Design review of a nanobody against an SDR family oxidoreductase

A glutamate marks this site, standing on a helix beside a hydrophobic patch of phenylalanine, alanine and valine. The target is an SDR family oxidoreductase from Pseudomonadota, possibly a single domain of it, and the binder is a nanobody. The structures are models and every effect on binding is a computed estimate, with none checked by experiment.

Target sequence: MPTMRAQGRGQIINVSSWAGRFDSKAAGPAYMSAKHAVSAMARSLNMEEFRNGIRATALSPGEVATPIMNKRQVPPGPEQLERMLQTSDMEEAFAFLVSLSPRVCVNELVISPTANSAFK

Starting nanobody: QVQLVESGGGLVQAGGSLRLSCAASGFTISDSFIAWYRQAPGKEREWVAAIGSSDDFRRYADSVKGRFTISRDNAKNTVYLQMNSLKPEDTAVYYCNVLRYEGPYLLPDYWGQGTQVTVSA

Predicted complex (target, then binder):
């Protein structure tokens, strides 16, 4: 924050989670609470810093196929991994956000696989 | 400690070229989304170009498309912005920044001091 204010303008992307935007039993209370806090920080930054040109986005992705998925007690199978968000999907989201005019603030961006496991 | 250091700016005549460098330490650029921004005096900071974790993922602002090329040298852990056919409107301080997916809380806003590019008519 101080460096961005000293330079005048900034864009902040707080990487939250589906569990930070919606309730999730699978995430558990500690993870869900931490991610809700990350989402709330983006909202607070926008309310408090908009006159300074600060734009914060709460980015809340569903499941992303990353190496940490293989460290789960029950790792996802190949078909499940193929249906998850991929790193390139996340990079498309980043490209969208950074390309917008400073006039525009995307306050929340919730993205998920079409086959969203949260909908079981 | 994550750090990005911009360099390669300078004074150049319109039509000229410059190559900017963004040297990274504390993380590996091959796994990162890196973007260049610029800020002219009295104007808001604007995005210029981005390169993803794959070299095939490159995006450019309309104002620089066809003139600027973003690239990466993983061995030097450095991202480059090749700027050709420079115009006075390209005069600005240029900054790079990193966005990474991992972790529940990423602060992608480690802005360095930038590097000044001045294009004379």
């Amino acid at each position: 924050m101080p460096t961005m204010r000293a330079q005048g303008r900034g864009q902040i992307i707080n990487v939250s989670s589906w569990a930070g935007r919606f309730d999730s039993k699978a995430a558990g209370p500690a993870y869900m609470s931490a991610k809700h806090a990350v989402s709330a920080m983006a909202r607070s930054l926008n309310m408090e810093e908009f006159r300074n040109g600060i734009r914060a986005t709460a980015l809340s992705p569903g499941e992303v196929a990353t190496p940490i998925m293989n460290k789960r007690q029950v790792p996802p199978g190949p078909e499940q991994l193929e249906r998850m968000l991929q790193t390139s999907d996340m990079e498309e989201a980043f490209a969208f956000l950074v390309s917008l005019s400073p006039r525009v603030c995307v306050n929340e961006l919730v993205i998920s696989p079409t086959a969203n496991s949260a909908f079981k | 400690q994550v750090q990005l250091v911009e360099s390669g700016g300078g004074l150049v005549q319109a039509g000229g070229s410059l190559r900017l460098s963004c040297a990274a330490s504390g993380f590996t650029i091959s796994d990162s989304f890196i973007a260049w921004y610029r800020q002219a005096p009295g104007k808001e900071r604007e995005w210029v170009a981005a390169i993803g974790s794959s070299d095939d993922f490159r995006r450019y602002a309309d104002s620089v498309k066809g003139r600027f090329t973003i690239s990466r040298d993983n061995a030097k852990n450095t991202v480059y912005l090749q700027m050709n056919s420079l115009k006075p409107e390209d005069t600005a301080v240029y900054y790079c920044n990193v966005l990474r997916y991992e972790g529940p809380y990423l602060l992608p806003d480690y802005w360095g001091q930038g590097t000044q590019v001045t294009v004379s008519a």

Numbering runs sequentially along each chain and follows no antibody scheme. At the start, the binder's S53 hydrogen bonds to that glutamate, target E91, and its R59 forms a salt bridge with target E92. Binder F33 and F57 lie against the same helix, while framework residues Y37 and W47 meet target V98. All mutations are in the binder, and each trial is made from the running best and compared with it.

In trial 1, F57Y+Y101L is predicted to make the nanobody bind worse. F57, in CDR2, rests on target E91, E92 and A95, and Y101, in CDR3, on target V15, P61, V64, T66 and M90. One ring gains a hydroxyl and the other gives way to a smaller side chain. The variant cannot be placed reliably on the target, so its contacts offer no explanation.

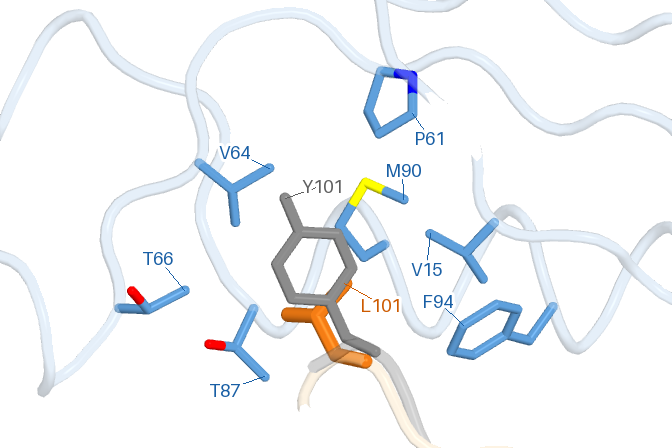
Y101L near target V15, P61, V64, T66 and M90, with the old side chain gray, the new one orange and target residues blue. The close-ups each come from a single predicted structure, whose polar contacts are dashed; the text follows the consensus of the predictions, so the two can differ.

Looking at F57E+G103K in trial 2, the predicted binding verdict is strongly unfavorable. A glutamate replaces the ring beside target E91 and E92, where charge repulsion is plausible. The lysine replaces a flexible CDR3 glycine that has no lasting target contact. The model settles on no clear binding mode, and either mutation could be responsible.

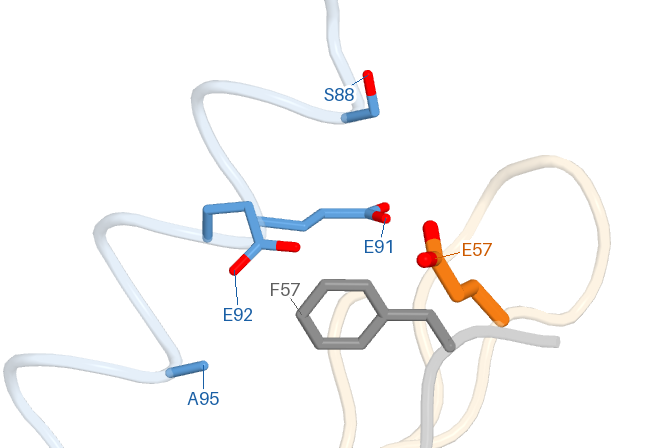
F57E beside target S88, E91, E92 and A95.

Trial 3 is F33Y+L99V, and the predicted outcome is a large loss of affinity. F33, in CDR1, sits against target E91, F94, A95 and V98, and L99, in CDR3, also meets F94. A hydroxyl may be hard to bury there and valine may fall short, but without a dependable model of the complex both ideas are conjecture.

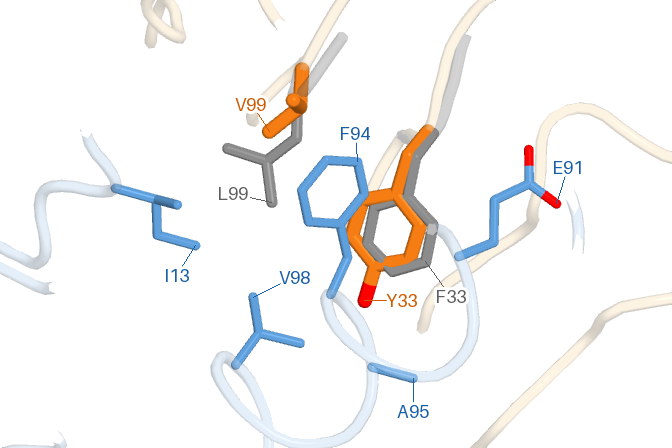
F33Y+L99V laid onto the earlier design's pose, near target I13, E91, F94, A95 and V98.

Where G52H+Y101L is made, in trial 4, modelled affinity falls sharply. G52, in CDR2, only grazes target E91, and histidine may need more room than the position offers. Again the placement is uncertain. Y101L is shared with trial 1, but its own effect is never isolated, and the starting design remains the running best.

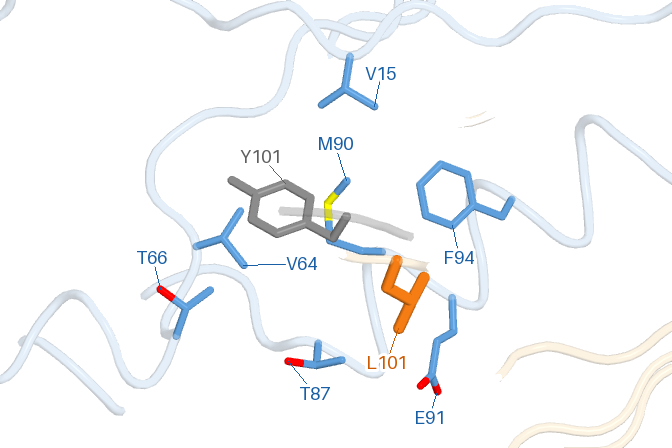
Y101L near target V15, V64, T66, T87 and M90.

The way I see trial 5, Y105N+P108A is a large predicted gain for binding. In CDR3, Y105 only brushes target V15 and K35, whereas N105 pairs its backbone with V15, hydrogen bonds to K35 and rests against V38. P108 makes slight contact with target I13, and A108 is just as lightly engaged with M4, Q11 and I12. A compact polar residue and the removal of proline's backbone constraint may let the loop settle along the target's strand, though the credit cannot be divided.

The pose also moves. Binder Y37 gains a hydrogen bond to the backbone of target V98, binder E44 gains one to target S101, and binder S54 meets target S88. Binder Y101 leaves target V15, P61 and V64. Both mutations are carried forward in the new running best.

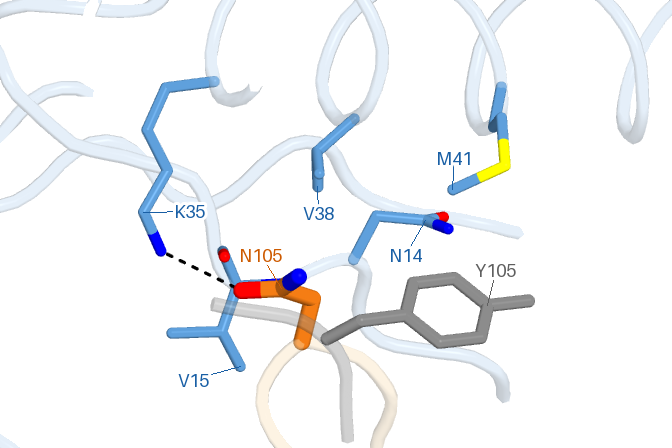
Y105N among target N14, V15, K35, V38 and M41.

In trial 6, F57L+L107F makes the nanobody bind much worse in the prediction. L57 keeps target E91 and E92 but no longer reaches A95. In CDR3, L107 pairs its backbone with target I13 and nestles against I13, V15 and F94, while F107 keeps the pairing but loses the packing on I13. Binder F33 and S54 also lose contacts with the helix. Swapping ring and branched chain seems to spoil the fit, even though both are hydrophobic.

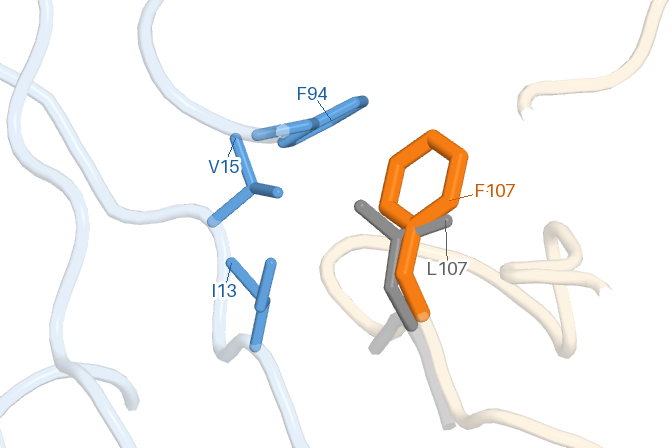
L107F against target I13, V15 and F94.

For G52A+F57M in trial 7, the computed verdict on binding is unfavorable. A52 rests against target E91, which glycine only grazes, and M57 reaches the same residues as phenylalanine. However, the binder shifts. Its Y101 picks up target V64, T66 and T87, while its F33 leaves V98 and the framework hydrogen bonds from Y37 and E44 disappear. The loss probably reflects this reseating.

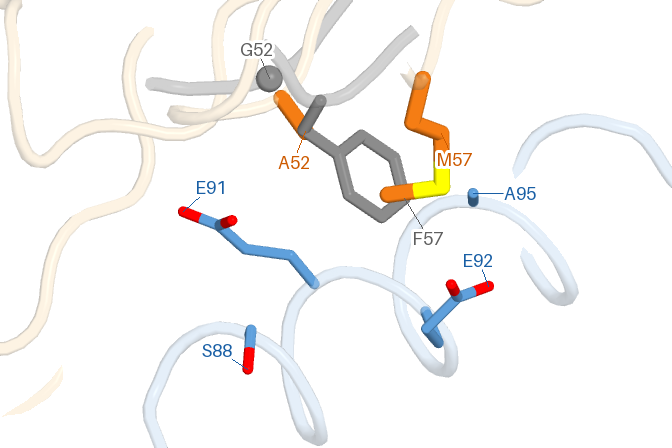
G52A+F57M beside target S88, E91, E92 and A95.

Trial 8 is S53D+N105V, with a large loss of affinity as the predicted outcome. D53 keeps the backbone hydrogen bond to target E91 and finds target T87, but replaces serine's hydrogen bond to the glutamate with a nearby negative charge. V105 gives up asparagine's links to target V15, K35 and V38, and only skims V15 and Y31. The pose shifts and binder S54 loses its hold on S88 and E91, so both halves of the interface appear to suffer.

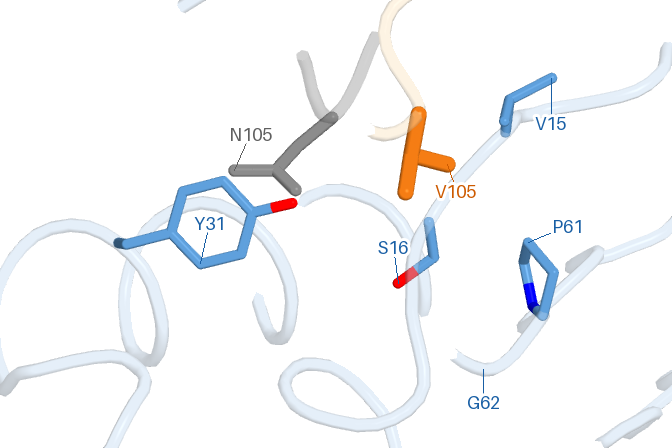
N105V, with the old binder laid onto the new pose, near target V15, S16, Y31, P61 and G62.

Where N105R+L107W is made, in trial 9, the binder's expected affinity drops steeply. Both backbone pairings with the strand survive. R105, however, lies on target S16 and S17 instead of engaging K35 and V38, and W107 loses the packing on I13, as phenylalanine does. Binder S54 again lets go of S88 and E91. Backbone pairing apparently cannot make up for ill-fitting side chains.

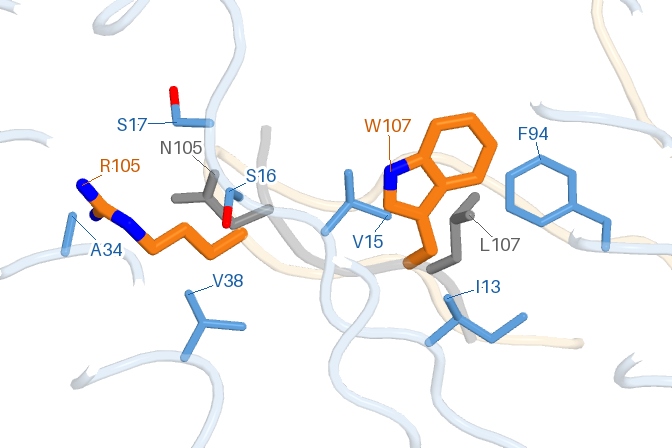
N105R+L107W near target I13, V15, S16, S17, V38 and F94.

As I read trial 10, S53D+A108W is a predicted loss for binding. W108 lies against target M1, M4 and I12, a fuller contact than alanine makes. D53 once more sets its charge beside target E91, and binder S54 loses its contacts with S88 and E91. The repeated pattern casts suspicion on the aspartate and leaves the worth of the tryptophan open.

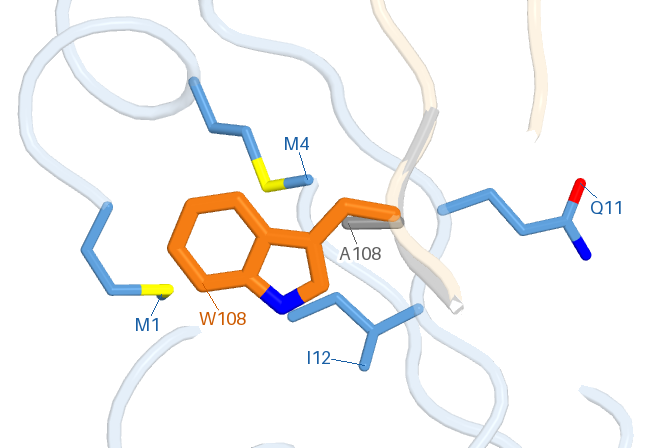
A108W beside target M1, M4, Q11 and I12.

In trial 11, F57L+R59P is modelled to make the nanobody bind far worse. This time L57 retains target E91, E92 and A95, but P59 forfeits the salt bridge to E92 and hardly reaches A95. Proline may also distort the binder's backbone. The pose shifts much as in trial 7: binder Y101 gains target V64 and T66, binder E44 meets target R9, and the F33 contact with V98 and the Y37 and E44 hydrogen bonds are lost.

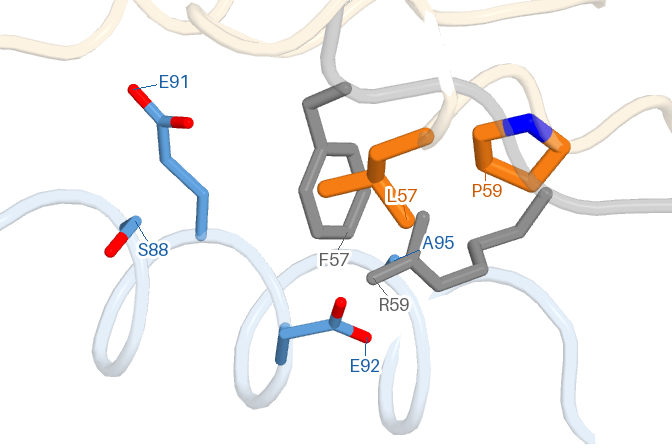
F57L+R59P beside target S88, E91, E92 and A95.

Looking at I34L+R100A in trial 12, the predicted binding verdict is favorable. Neither position 34 in CDR1 nor position 100 in CDR3 holds a steady contact with the target, before or after, so the contacts do not explain the gain. An indirect effect on the shape of the loops is possible, since these residues adjoin binder F33 and L99. Both mutations join the running best.

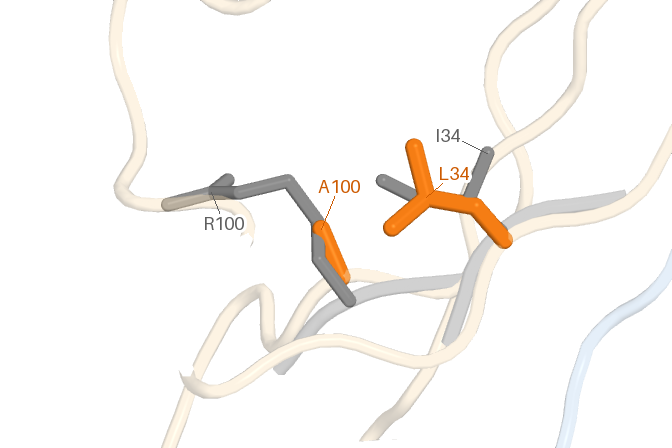
I34L+R100A, with no target residue close enough to be drawn.

Trial 13 is R59L+A108S, and its predicted outcome is a large loss of affinity. S108 makes the same glancing contacts as alanine, with target M4, Q11 and I12. L59 cannot form the salt bridge to target E92 and only brushes A95, and binder W47 loses target V98. Taken with trial 11, this suggests the missing charge pair is the likelier cause.

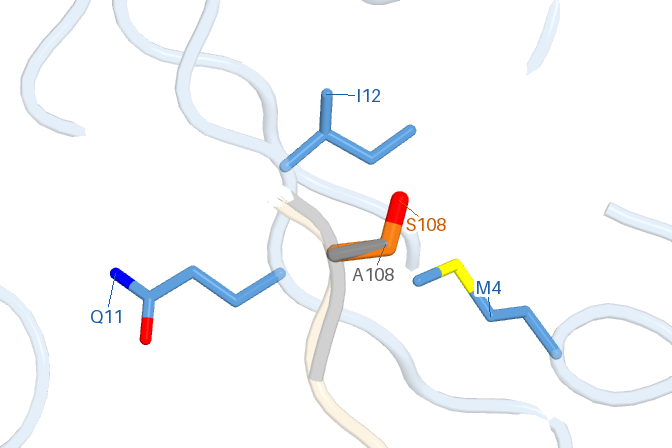
A108S near target M4, Q11 and I12.

Where S53P+L107K is made, in trial 14, computed affinity plunges. Proline has neither the hydroxyl nor the backbone NH with which S53 can donate hydrogen bonds to target E91. Lysine brings a charge to the position that faces hydrophobic I13, V15 and F94. Either could be costly, but the variant's placement is too uncertain to tell.

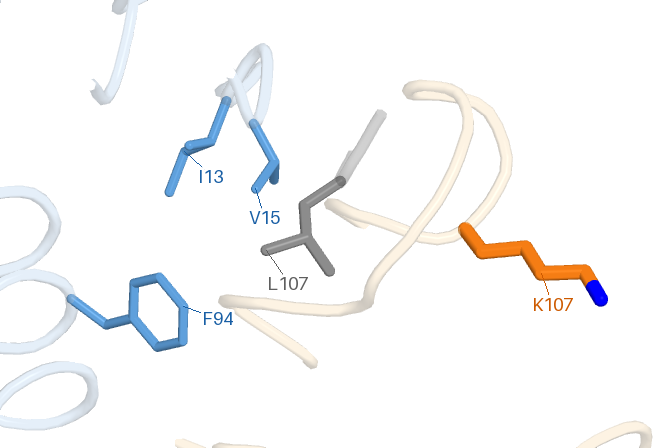
L107K laid onto the earlier design's pose, near target I13, V15 and F94.

To my eye, F33W+L99F in trial 15 is a predicted loss for binding. F99 keeps leucine's contacts with target I13 and F94 and adds Q11 and V98. W33 keeps F94 and A95 but loses E91 and V98. Binder W47 also leaves V98, and binder S54 drops a hydrogen bond to E91. Enlarging both residues may overcrowd the patch they share.

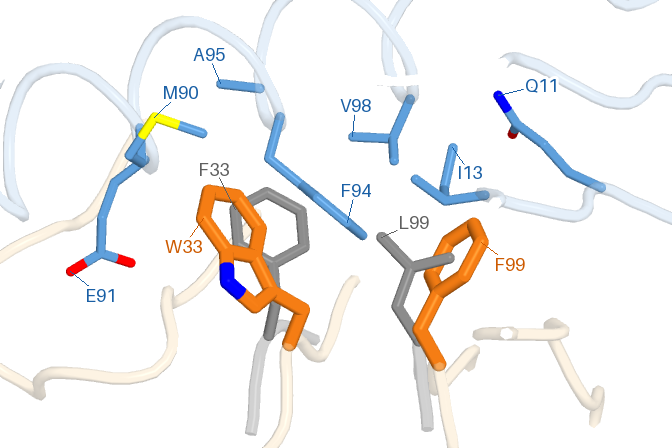
F33W+L99F among target Q11, I13, E91, F94, A95 and V98.

The best design overall comes from trial 12 and carries I34L+R100A+Y105N+P108A. It is predicted to bind much better than the start, although its modelled interface is only moderately confident.

Final nanobody: QVQLVESGGGLVQAGGSLRLSCAASGFTISDSFLAWYRQAPGKEREWVAAIGSSDDFRRYADSVKGRFTISRDNAKNTVYLQMNSLKPEDTAVYYCNVLAYEGPNLLADYWGQGTQVTVSA

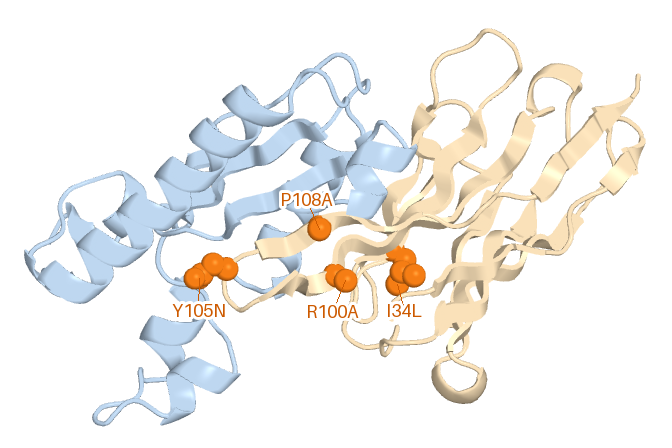
The whole final complex, with the target pale blue, the binder pale orange and the side chains that differ from the start shown as orange spheres.

The predictions favor a binder that holds the helix and the strand together, with the caveat that every mutation was tried in a pair. On the helix, target E91 suits small hydrogen bond donors, binder S53 and S54, and target E92 suits the positive charge of R59. Phenylalanines at binder positions 33 and 57 and leucine at 99 cover the helix face from E91 to V98. Framework Y37 and W47 hold the helix end, and binder E44 forms a salt bridge with target R103.

Along the strand, the predictions favor CDR3 backbone pairing from binder N105, L107 and D109 to target V15, I13 and Q11. Position 105 does best with a compact polar side chain that reaches K35, and position 107 with a leucine that fits against I13, V15 and F94. Alanine at 108, leucine at 34 and alanine at 100 accompany the gains with little or no target contact. The models argue against acids near E91 and E92, removing the arginine at 59, proline at 53, bulk or charge at 107, and mutations that buy local packing at the cost of the S54 contacts or the framework hydrogen bonds.